Side-chain changes in a minibinder against a transcriptional regulator

The target was a transcriptional regulator from Alphaproteobacteria, possibly a single domain of it.

Target sequence: MTTVSTICDTLGRRAIADRVGVGLTTVSNAATSNCFPAKWYILIKAMCDEEGIECPMYLFSFVASSPVNRQQCEAVPSSEDAA

Starting binder sequence: SNNNSFVSKEKLKKKLRKIIELVKKLPETEETKKVRKKAERVLEKLDKVKIPDSMAKSILEDLIDAILPGAKNNPEAAEEILDVILDYLDKKDN

Here is the predicted structure of the unmutated complex.
Amino acid sequence: MTTVSTICDTLGRRAIADRVGVGLTTVSNAATSNCFPAKWYILIKAMCDEEGIECPMYLFSFVASSPVNRQQCEAVPSSEDAA
Amino acid sequence: SNNNSFVSKEKLKKKLRKIIELVKKLPETEETKKVRKKAERVLEKLDKVKIPDSMAKSILEDLIDAILPGAKNNPEAAEEILDVILDYLDKKDN
């Protein structure tokens, strides 16, 4: 199963940090929350394509950039019951 | 001989034009109006910037293909996809 952590393990957190222009802590925070910032998508997807690994769009925060929306990286509502 | 490894700028523009036409058919809300305006902005910028990397064009195609499903179900997600594309194109335009 592909997660942010498995992508980070394969690509290397240092390599990601260098490519997207952030510190290692910022990359580690994305792995902990299982959610990449949406603005990294083009860069991370390119790294994944170079390595031949899957990079699902649902691992990115395309709904909102607020910390409350970390679970929305899946892009699929998980509510069974509207009540 | 590869399937979609040769994504052209014209292919991206054609997809965007079709998306703009389809978004116009959605119920007009402030959200769908923003999606349409941003998609139009992307179309304009594609004319002005060079995207020499075929991998980048393929990734942009994937993002563009996600716009319409987003606009139907979650216009804010469609907006964010467009923002990512615009930010990328703005850096290429300087």
């Amino acid at each position: 199963m592909t997660t942010v952590s498995t992508i980070c393990d394969t690509l290397g957190r240092r390599a990601i940090a260098d490519r997207v222009g952030v510190g290692l802590t910022t990359v580690s925070n994305a792995a902990t929350s299982n959610c990449f910032p949406a603005k990294w998508y083009i860069l991370i997807k390119a790294m994944c394509d170079e390595e031949g690994i899957e990079c699902p769009m649902y691992l990115f925060s395309f709904v909102a950039s607020s910390p409350v929306n970390r679970q929305q990286c899946e892009a699929v509502p998980s509510s069974e019951d509207a009540a | 001989s590869n399937n979609n490894s040769f994504v052209s700028k014209e292919k991206l523009k054609k997809k965007l034009r079709k998306i703009i036409e389809l978004v116009k058919k959605l119920p007009e809300t402030e959200e769908t109006k923003k999606v349409r305006k941003k998609a139009e902005r992307v179309l304009e910028k594609l004319d002005k910037v060079k995207i020499p990397d075929s991998m980048a064009k393929s990734i942009l195609e994937d993002l563009i293909d996600a716009i319409l499903p987003g606009a139907k179900n979650n216009p804010e997600a469609a907006e964010e996809i467009l923002d990512v594309i615009l930010d990328y194109l703005d850096k290429k335009d300087n």

All structures and outcomes here were computed rather than measured, so any effect on binding is a prediction that may be mistaken.

The first variant put methionine in place of both Ile59 and Glu80 of the binder. It scored below the starting design, which remained the template, the best design so far. Ile59, in the third helix, had rested against the target's Tyr41, Ile42, Lys45 and Ala46, and Glu80, in the fourth, against Ala38 and Phe62. The variant had no reliable pose, and neither methionine could be singled out.

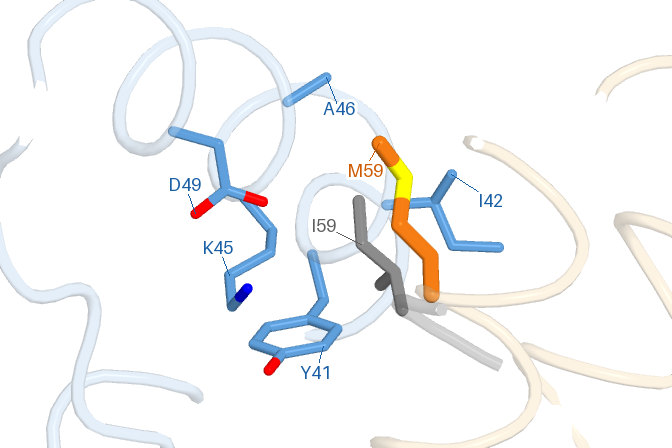
Methionine in place of Ile59 near Tyr41, Ile42, Lys45 and Ala46, with the old side chain gray, the new one orange and target residues blue. Only one of the repeated predictions is pictured each time, with dashes for its possible hydrogen bonds; some don't hold up in repeat predictions, and the text doesn't count them.

Valine in place of Ile59, with glutamine in place of Asn74, scored below the template. Valine is a carbon shorter and may have underfilled the patch around the target's Ile42, while Asn74, in a loop, had only grazed the target's Val63. No dependable pose emerged to test that idea.

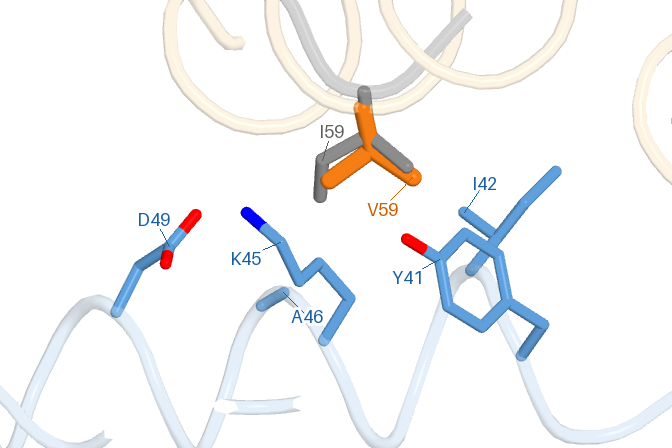
Valine in place of Ile59, by the target's Tyr41, Ile42, Lys45 and Ala46.

With isoleucine in place of Leu63 and phenylalanine in place of Val84, the score fell far below the template's. Leu63 had lain against the target's Tyr41, Ile42, Met57 and Phe62, and Val84 against Ala38, Ile42 and Phe62. Altered branching or added bulk could have disrupted this hydrophobic cluster, though the new pose was uncertain.

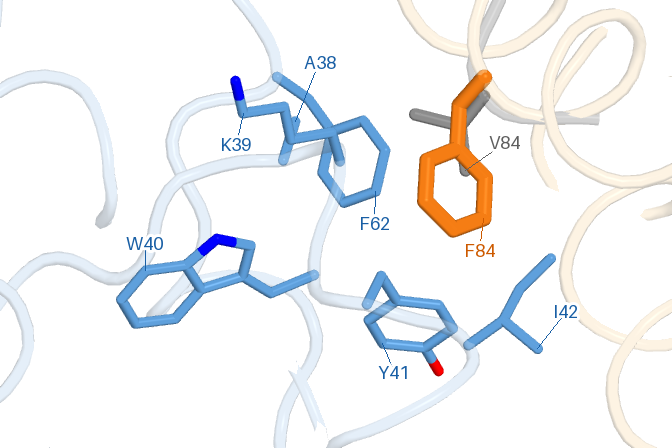
Phenylalanine in place of Val84, overlaid on the template's pose near the target's Ala38, Ile42 and Phe62.

Valine in place of both Leu63 and Ile81 scored far below the template. Both changes shortened side chains that had met the target's Phe62, perhaps leaving a gap around its ring. The binder found no convincing placement.

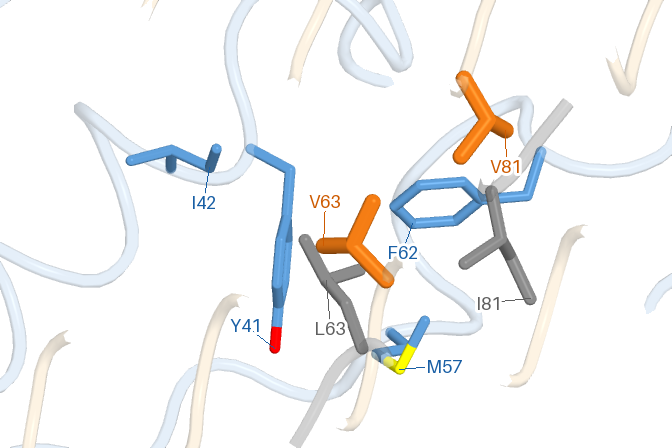
Valines in place of Leu63 and Ile81, with the target's Tyr41, Ile42, Met57 and Phe62.

Serine in place of Leu63, again with valine in place of Ile81, scored about level with the template, which was retained. The binder sat differently: Ser63 touched only the target's Phe62, while Val81 reached Tyr41 as well as Phe62. This suggested an alternative arrangement, and did not show that serine could do leucine's job in the original one.

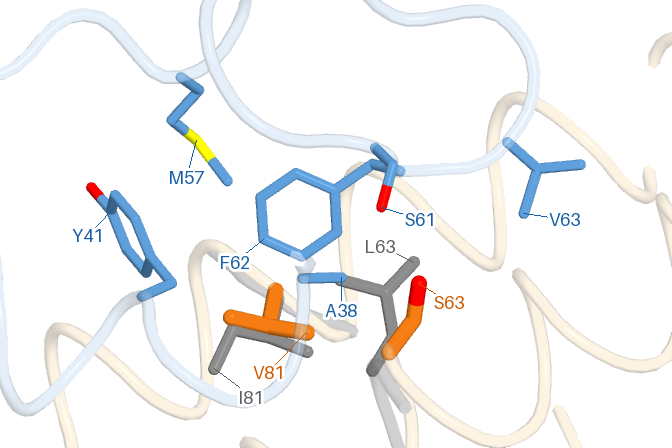
Serine in place of Leu63 and valine in place of Ile81 near the target's Tyr41, Met57 and Phe62, with the old binder overlaid on the new pose.

A variant with aspartate in place of Glu76 and phenylalanine in place of Glu80 scored below the template. Glu76 had only brushed the target's Phe62, whereas Glu80 had leaned on it and on Ala38. A ring at position 80 may have crowded that spot, but the pose was too uncertain to tell.

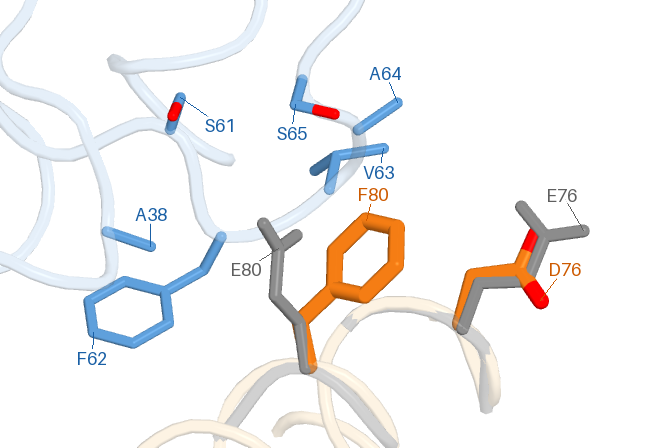
Aspartate in place of Glu76 and phenylalanine in place of Glu80, overlaid on the template's pose near the target's Ala38, Phe62 and Val63.

Asparagine in place of Gly70, together with serine in place of Glu80, scored above the template and replaced it. Position 70, in the third helix, had no lasting target contact before or after. Ser80 kept the target's Phe62 and let go of Ala38. A small, neutral side chain may suit that nonpolar neighborhood better than a charged one, although neither change was tested alone.

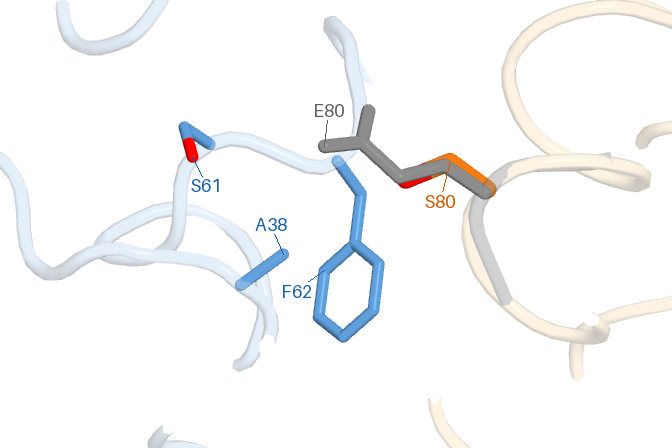
Serine in place of Glu80 near the target's Ala38 and Phe62, with the old binder overlaid on the new pose.

Tyrosine in place of Ile59 scored below the new template. It kept the target's Ile42, Lys45 and Ala46 and formed a hydrogen bond to Asp49, but lost Tyr41. The binder's Met55 also came away from the target's Ala46 and Glu50. The hydrogen bond apparently did not repay the disturbed packing.

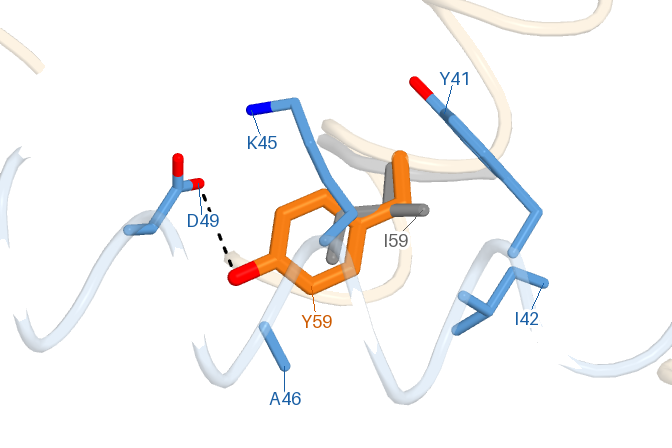
Tyrosine in place of Ile59, among the target's Tyr41, Ile42, Lys45, Ala46 and Asp49.

The pairing of leucine in place of Ile59 and serine in place of Asn74 landed far below the template, with no trustworthy pose. Leucine matches isoleucine in size but branches differently, so shape may matter against the target's Tyr41 and Ile42. The loop change, beside the target's Val63, could also have contributed.

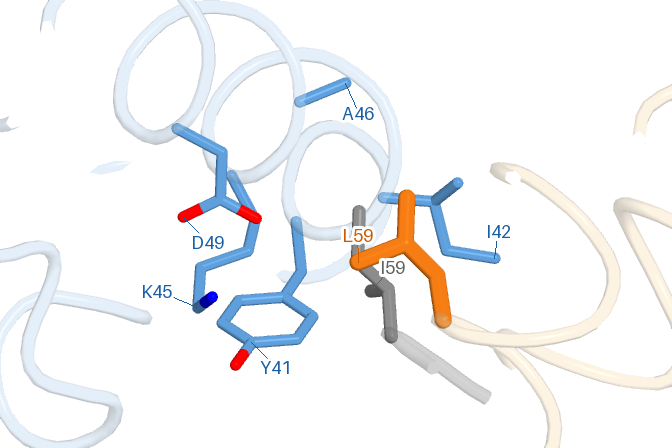
Leucine in place of Ile59, facing the target's Tyr41, Ile42, Lys45 and Ala46.

Lysine in place of Ala66 scored above the template and was carried forward. Both residues met the target's Met57 from the third helix, but lysine's long carbon chain could plausibly cover more of it. Elsewhere, the binder's Leu60 reached the target's Ile42, Ala77 reached Ser65, and Ser80 formed a hydrogen bond to the backbone of Val63. Some of the gain may have come from this wider settling.

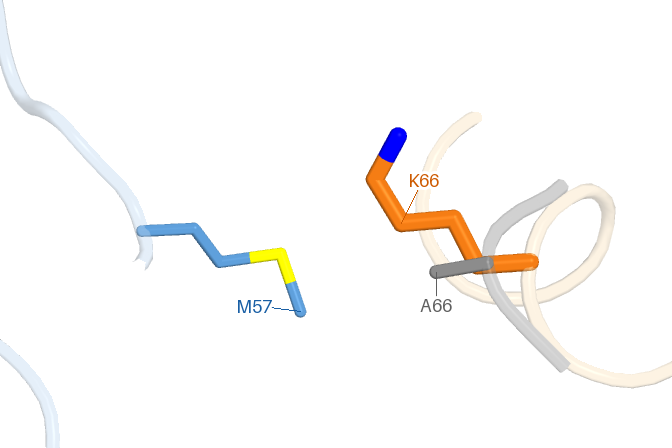
Lysine in place of Ala66, beside the target's Met57.

Isoleucine in place of Leu63, this time with tryptophan in place of Val84, scored far below the template and gave no credible pose. Leu63 had been touching the target's Tyr41, Ile42 and Met57, and Val84 its Ala38, Lys39 and Phe62. Like phenylalanine, tryptophan may have been too large, but both had come with the same change at 63, which could itself have been responsible.

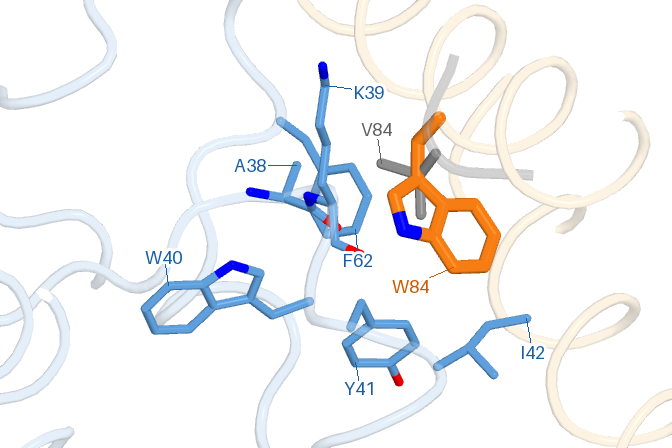
Tryptophan in place of Val84, near the target's Ala38, Lys39, Ile42 and Phe62.

Aspartate in place of Ile59, on its own, dropped the score far below the template's. No reliable pose remained. A short, charged side chain probably could not replace the hydrophobic contact with the target's Tyr41, Ile42 and Ala46, even with Lys45 nearby.

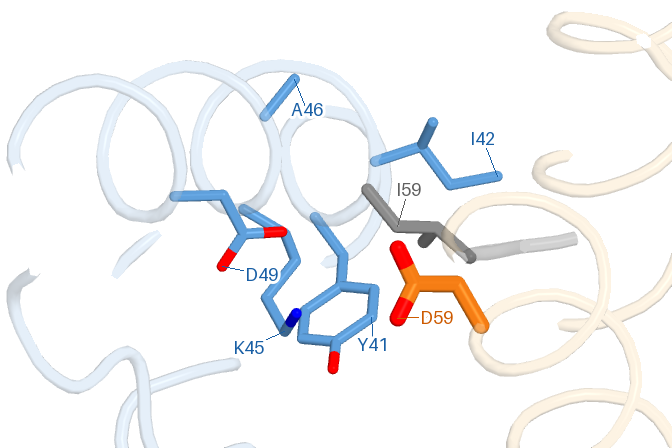
Aspartate in place of Ile59, next to the target's Tyr41, Ile42, Lys45 and Ala46.

A variant with isoleucine in place of both Met55 and Ala56, in the third helix, scored above the template and took over that role. Met55 had spanned the target's Ala46, Asp49 and Glu50, whereas Ile55 kept only Ala46. Ile56 reached the target's Ile42, where alanine had made no stable contact. The pair seemed to concentrate hydrophobic packing on the nonpolar part of the target helix, though their separate shares were unknown.

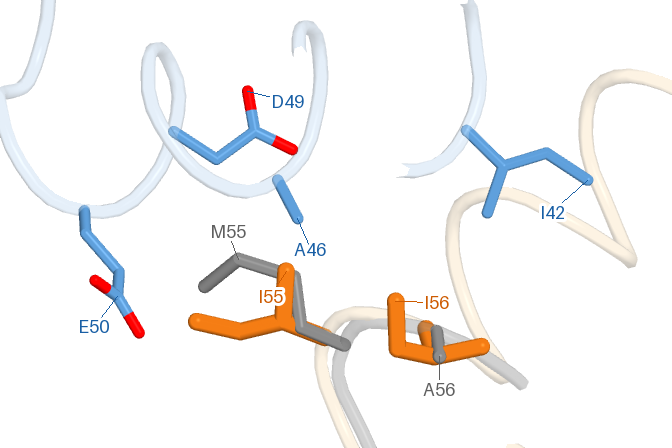
Isoleucines in place of Met55 and Ala56, with the target's Ile42, Ala46, Asp49 and Glu50.

Glutamine in place of Ile59 and phenylalanine in place of Ser80 together scored far below the template. The first put a polar group where isoleucine had met the target's Tyr41 and Ile42. The second removed the small serine that had hydrogen-bonded to the backbone of the target's Val63. Either could explain the result, and the pose was unresolved.

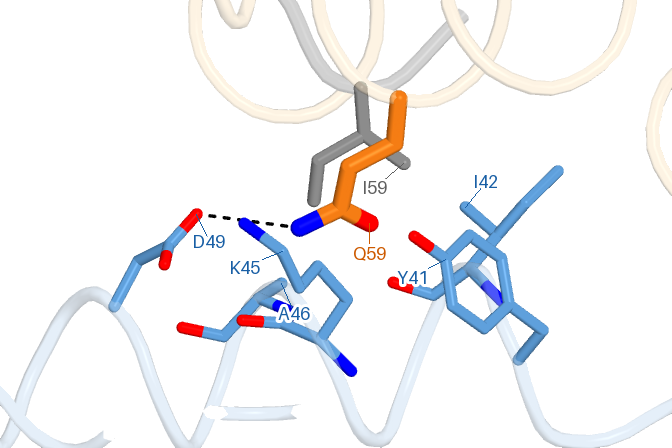
Glutamine in place of Ile59, near the target's Tyr41, Ile42, Lys45 and Ala46.

Lysine in place of Glu76 left the score about unchanged and was not kept. Glu76, in the fourth helix, had rested on the target's Val63. Lysine only skimmed it, and the binder's Ala77 lost it too. Neither these contacts nor the sign of the charge seemed to matter much.

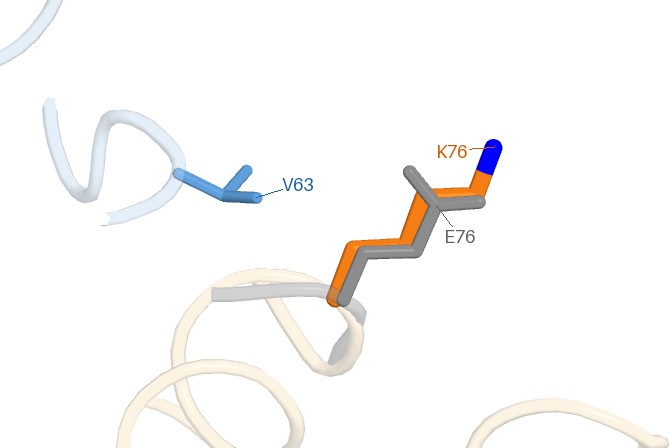
Lysine in place of Glu76, beside the target's Val63.

Methionine in place of Ala78 scored below the template. Neither residue held a target contact from this fourth-helix position, but the binder's Ile56 lost the target's Ile42, hinting at an indirect effect.

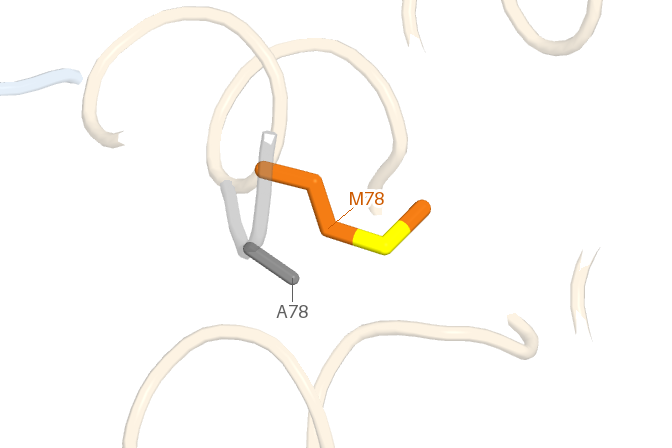
Methionine in place of Ala78, with no target residue close enough to draw.

Lysine in place of Glu30, combined with methionine in place of Ala78, scored about even with the template and was set aside. Position 30, in the second helix, was also clear of the target, and the binder's Ala77 slipped off the target's Val63. The contacts did not explain why the pair fared better than the methionine alone.

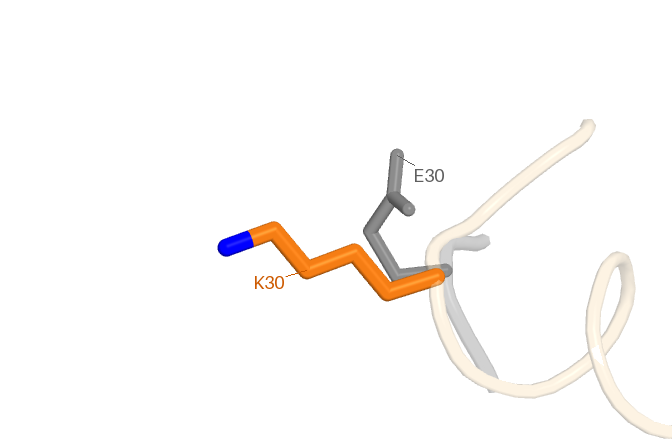
Lysine in place of Glu30, with the old binder overlaid on the new pose and no target residue nearby.

Asparagine in place of Phe6 roughly tied with the template, which stayed. This loop position had no consistent target contact either way, and the binder's Ala77 again lost the target's Val63 at no evident cost.

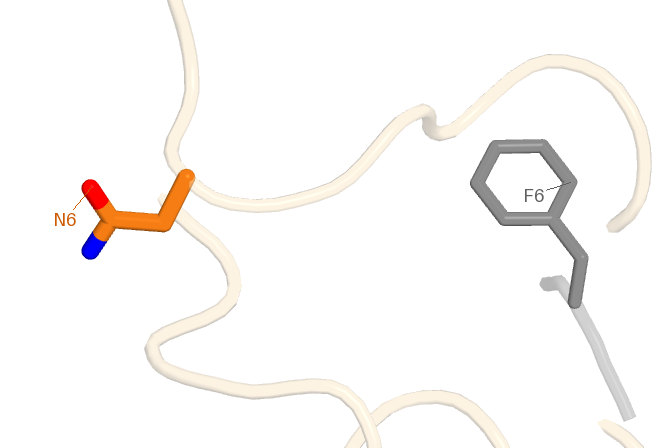
Asparagine in place of Phe6, with the old binder overlaid on the new pose and no target residue nearby.

Arginine in place of Glu21 made no real difference to the score and was not adopted. The charge reversal lay in the first helix, where neither residue engaged the target.

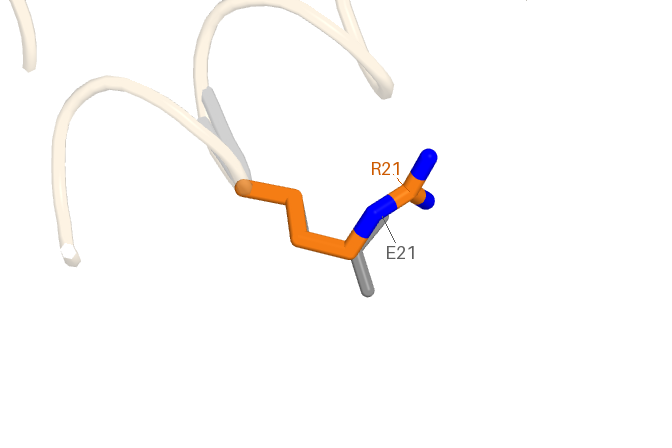
Arginine in place of Glu21, with the old binder overlaid on the new pose and no target residue nearby.

The best design carried Ile55, Ile56, Lys66, Asn70 and Ser80. It scored far above the starting design, and its interface was predicted with confidence.

Final binder sequence: SNNNSFVSKEKLKKKLRKIIELVKKLPETEETKKVRKKAERVLEKLDKVKIPDSIIKSILEDLIDKILPNAKNNPEAAESILDVILDYLDKKDN

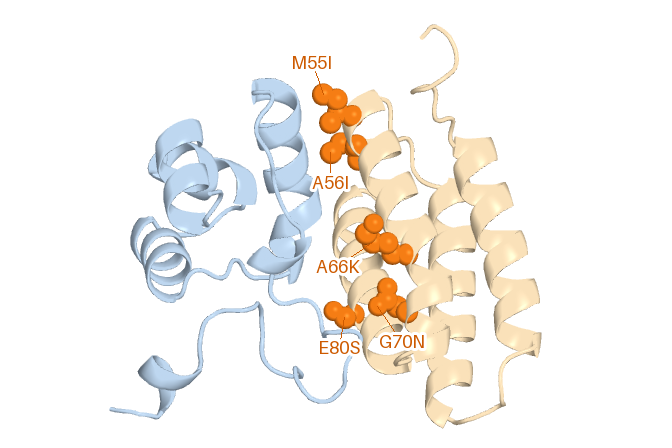
The final complex, with the target pale blue, the binder pale orange and the side chains that differ from the start as orange spheres.

For this target, the predictions favored hydrophobic packing from the binder's third and fourth helices. Ile59 mattered most clearly, lying against the target's Tyr41, Ile42, Lys45 and Ala46: every variant that replaced it scored lower, though only tyrosine and aspartate were tried alone. Leu63 covered the target's Tyr41, Ile42 and Met57, while isoleucines at 55 and 56 met Ala46 and Ile42, and a long lysine at 66 suited Met57. From the fourth helix, Ile81, Val84 and Tyr88 together covered the target's Ala38, Lys39, Ile42, Leu43 and Phe62.

Along the target's loop, the predictions favored small polar side chains, with the binder's Ser80 hydrogen-bonded to the backbone of Val63 and Asn74 to that of Ala64. They argued against negative charge or a bulky ring at binder position 59 and, on evidence from paired changes only, against isoleucine or valine at 63 and large side chains at 80 or 84. Changes away from the interface offered no predicted gain on their own.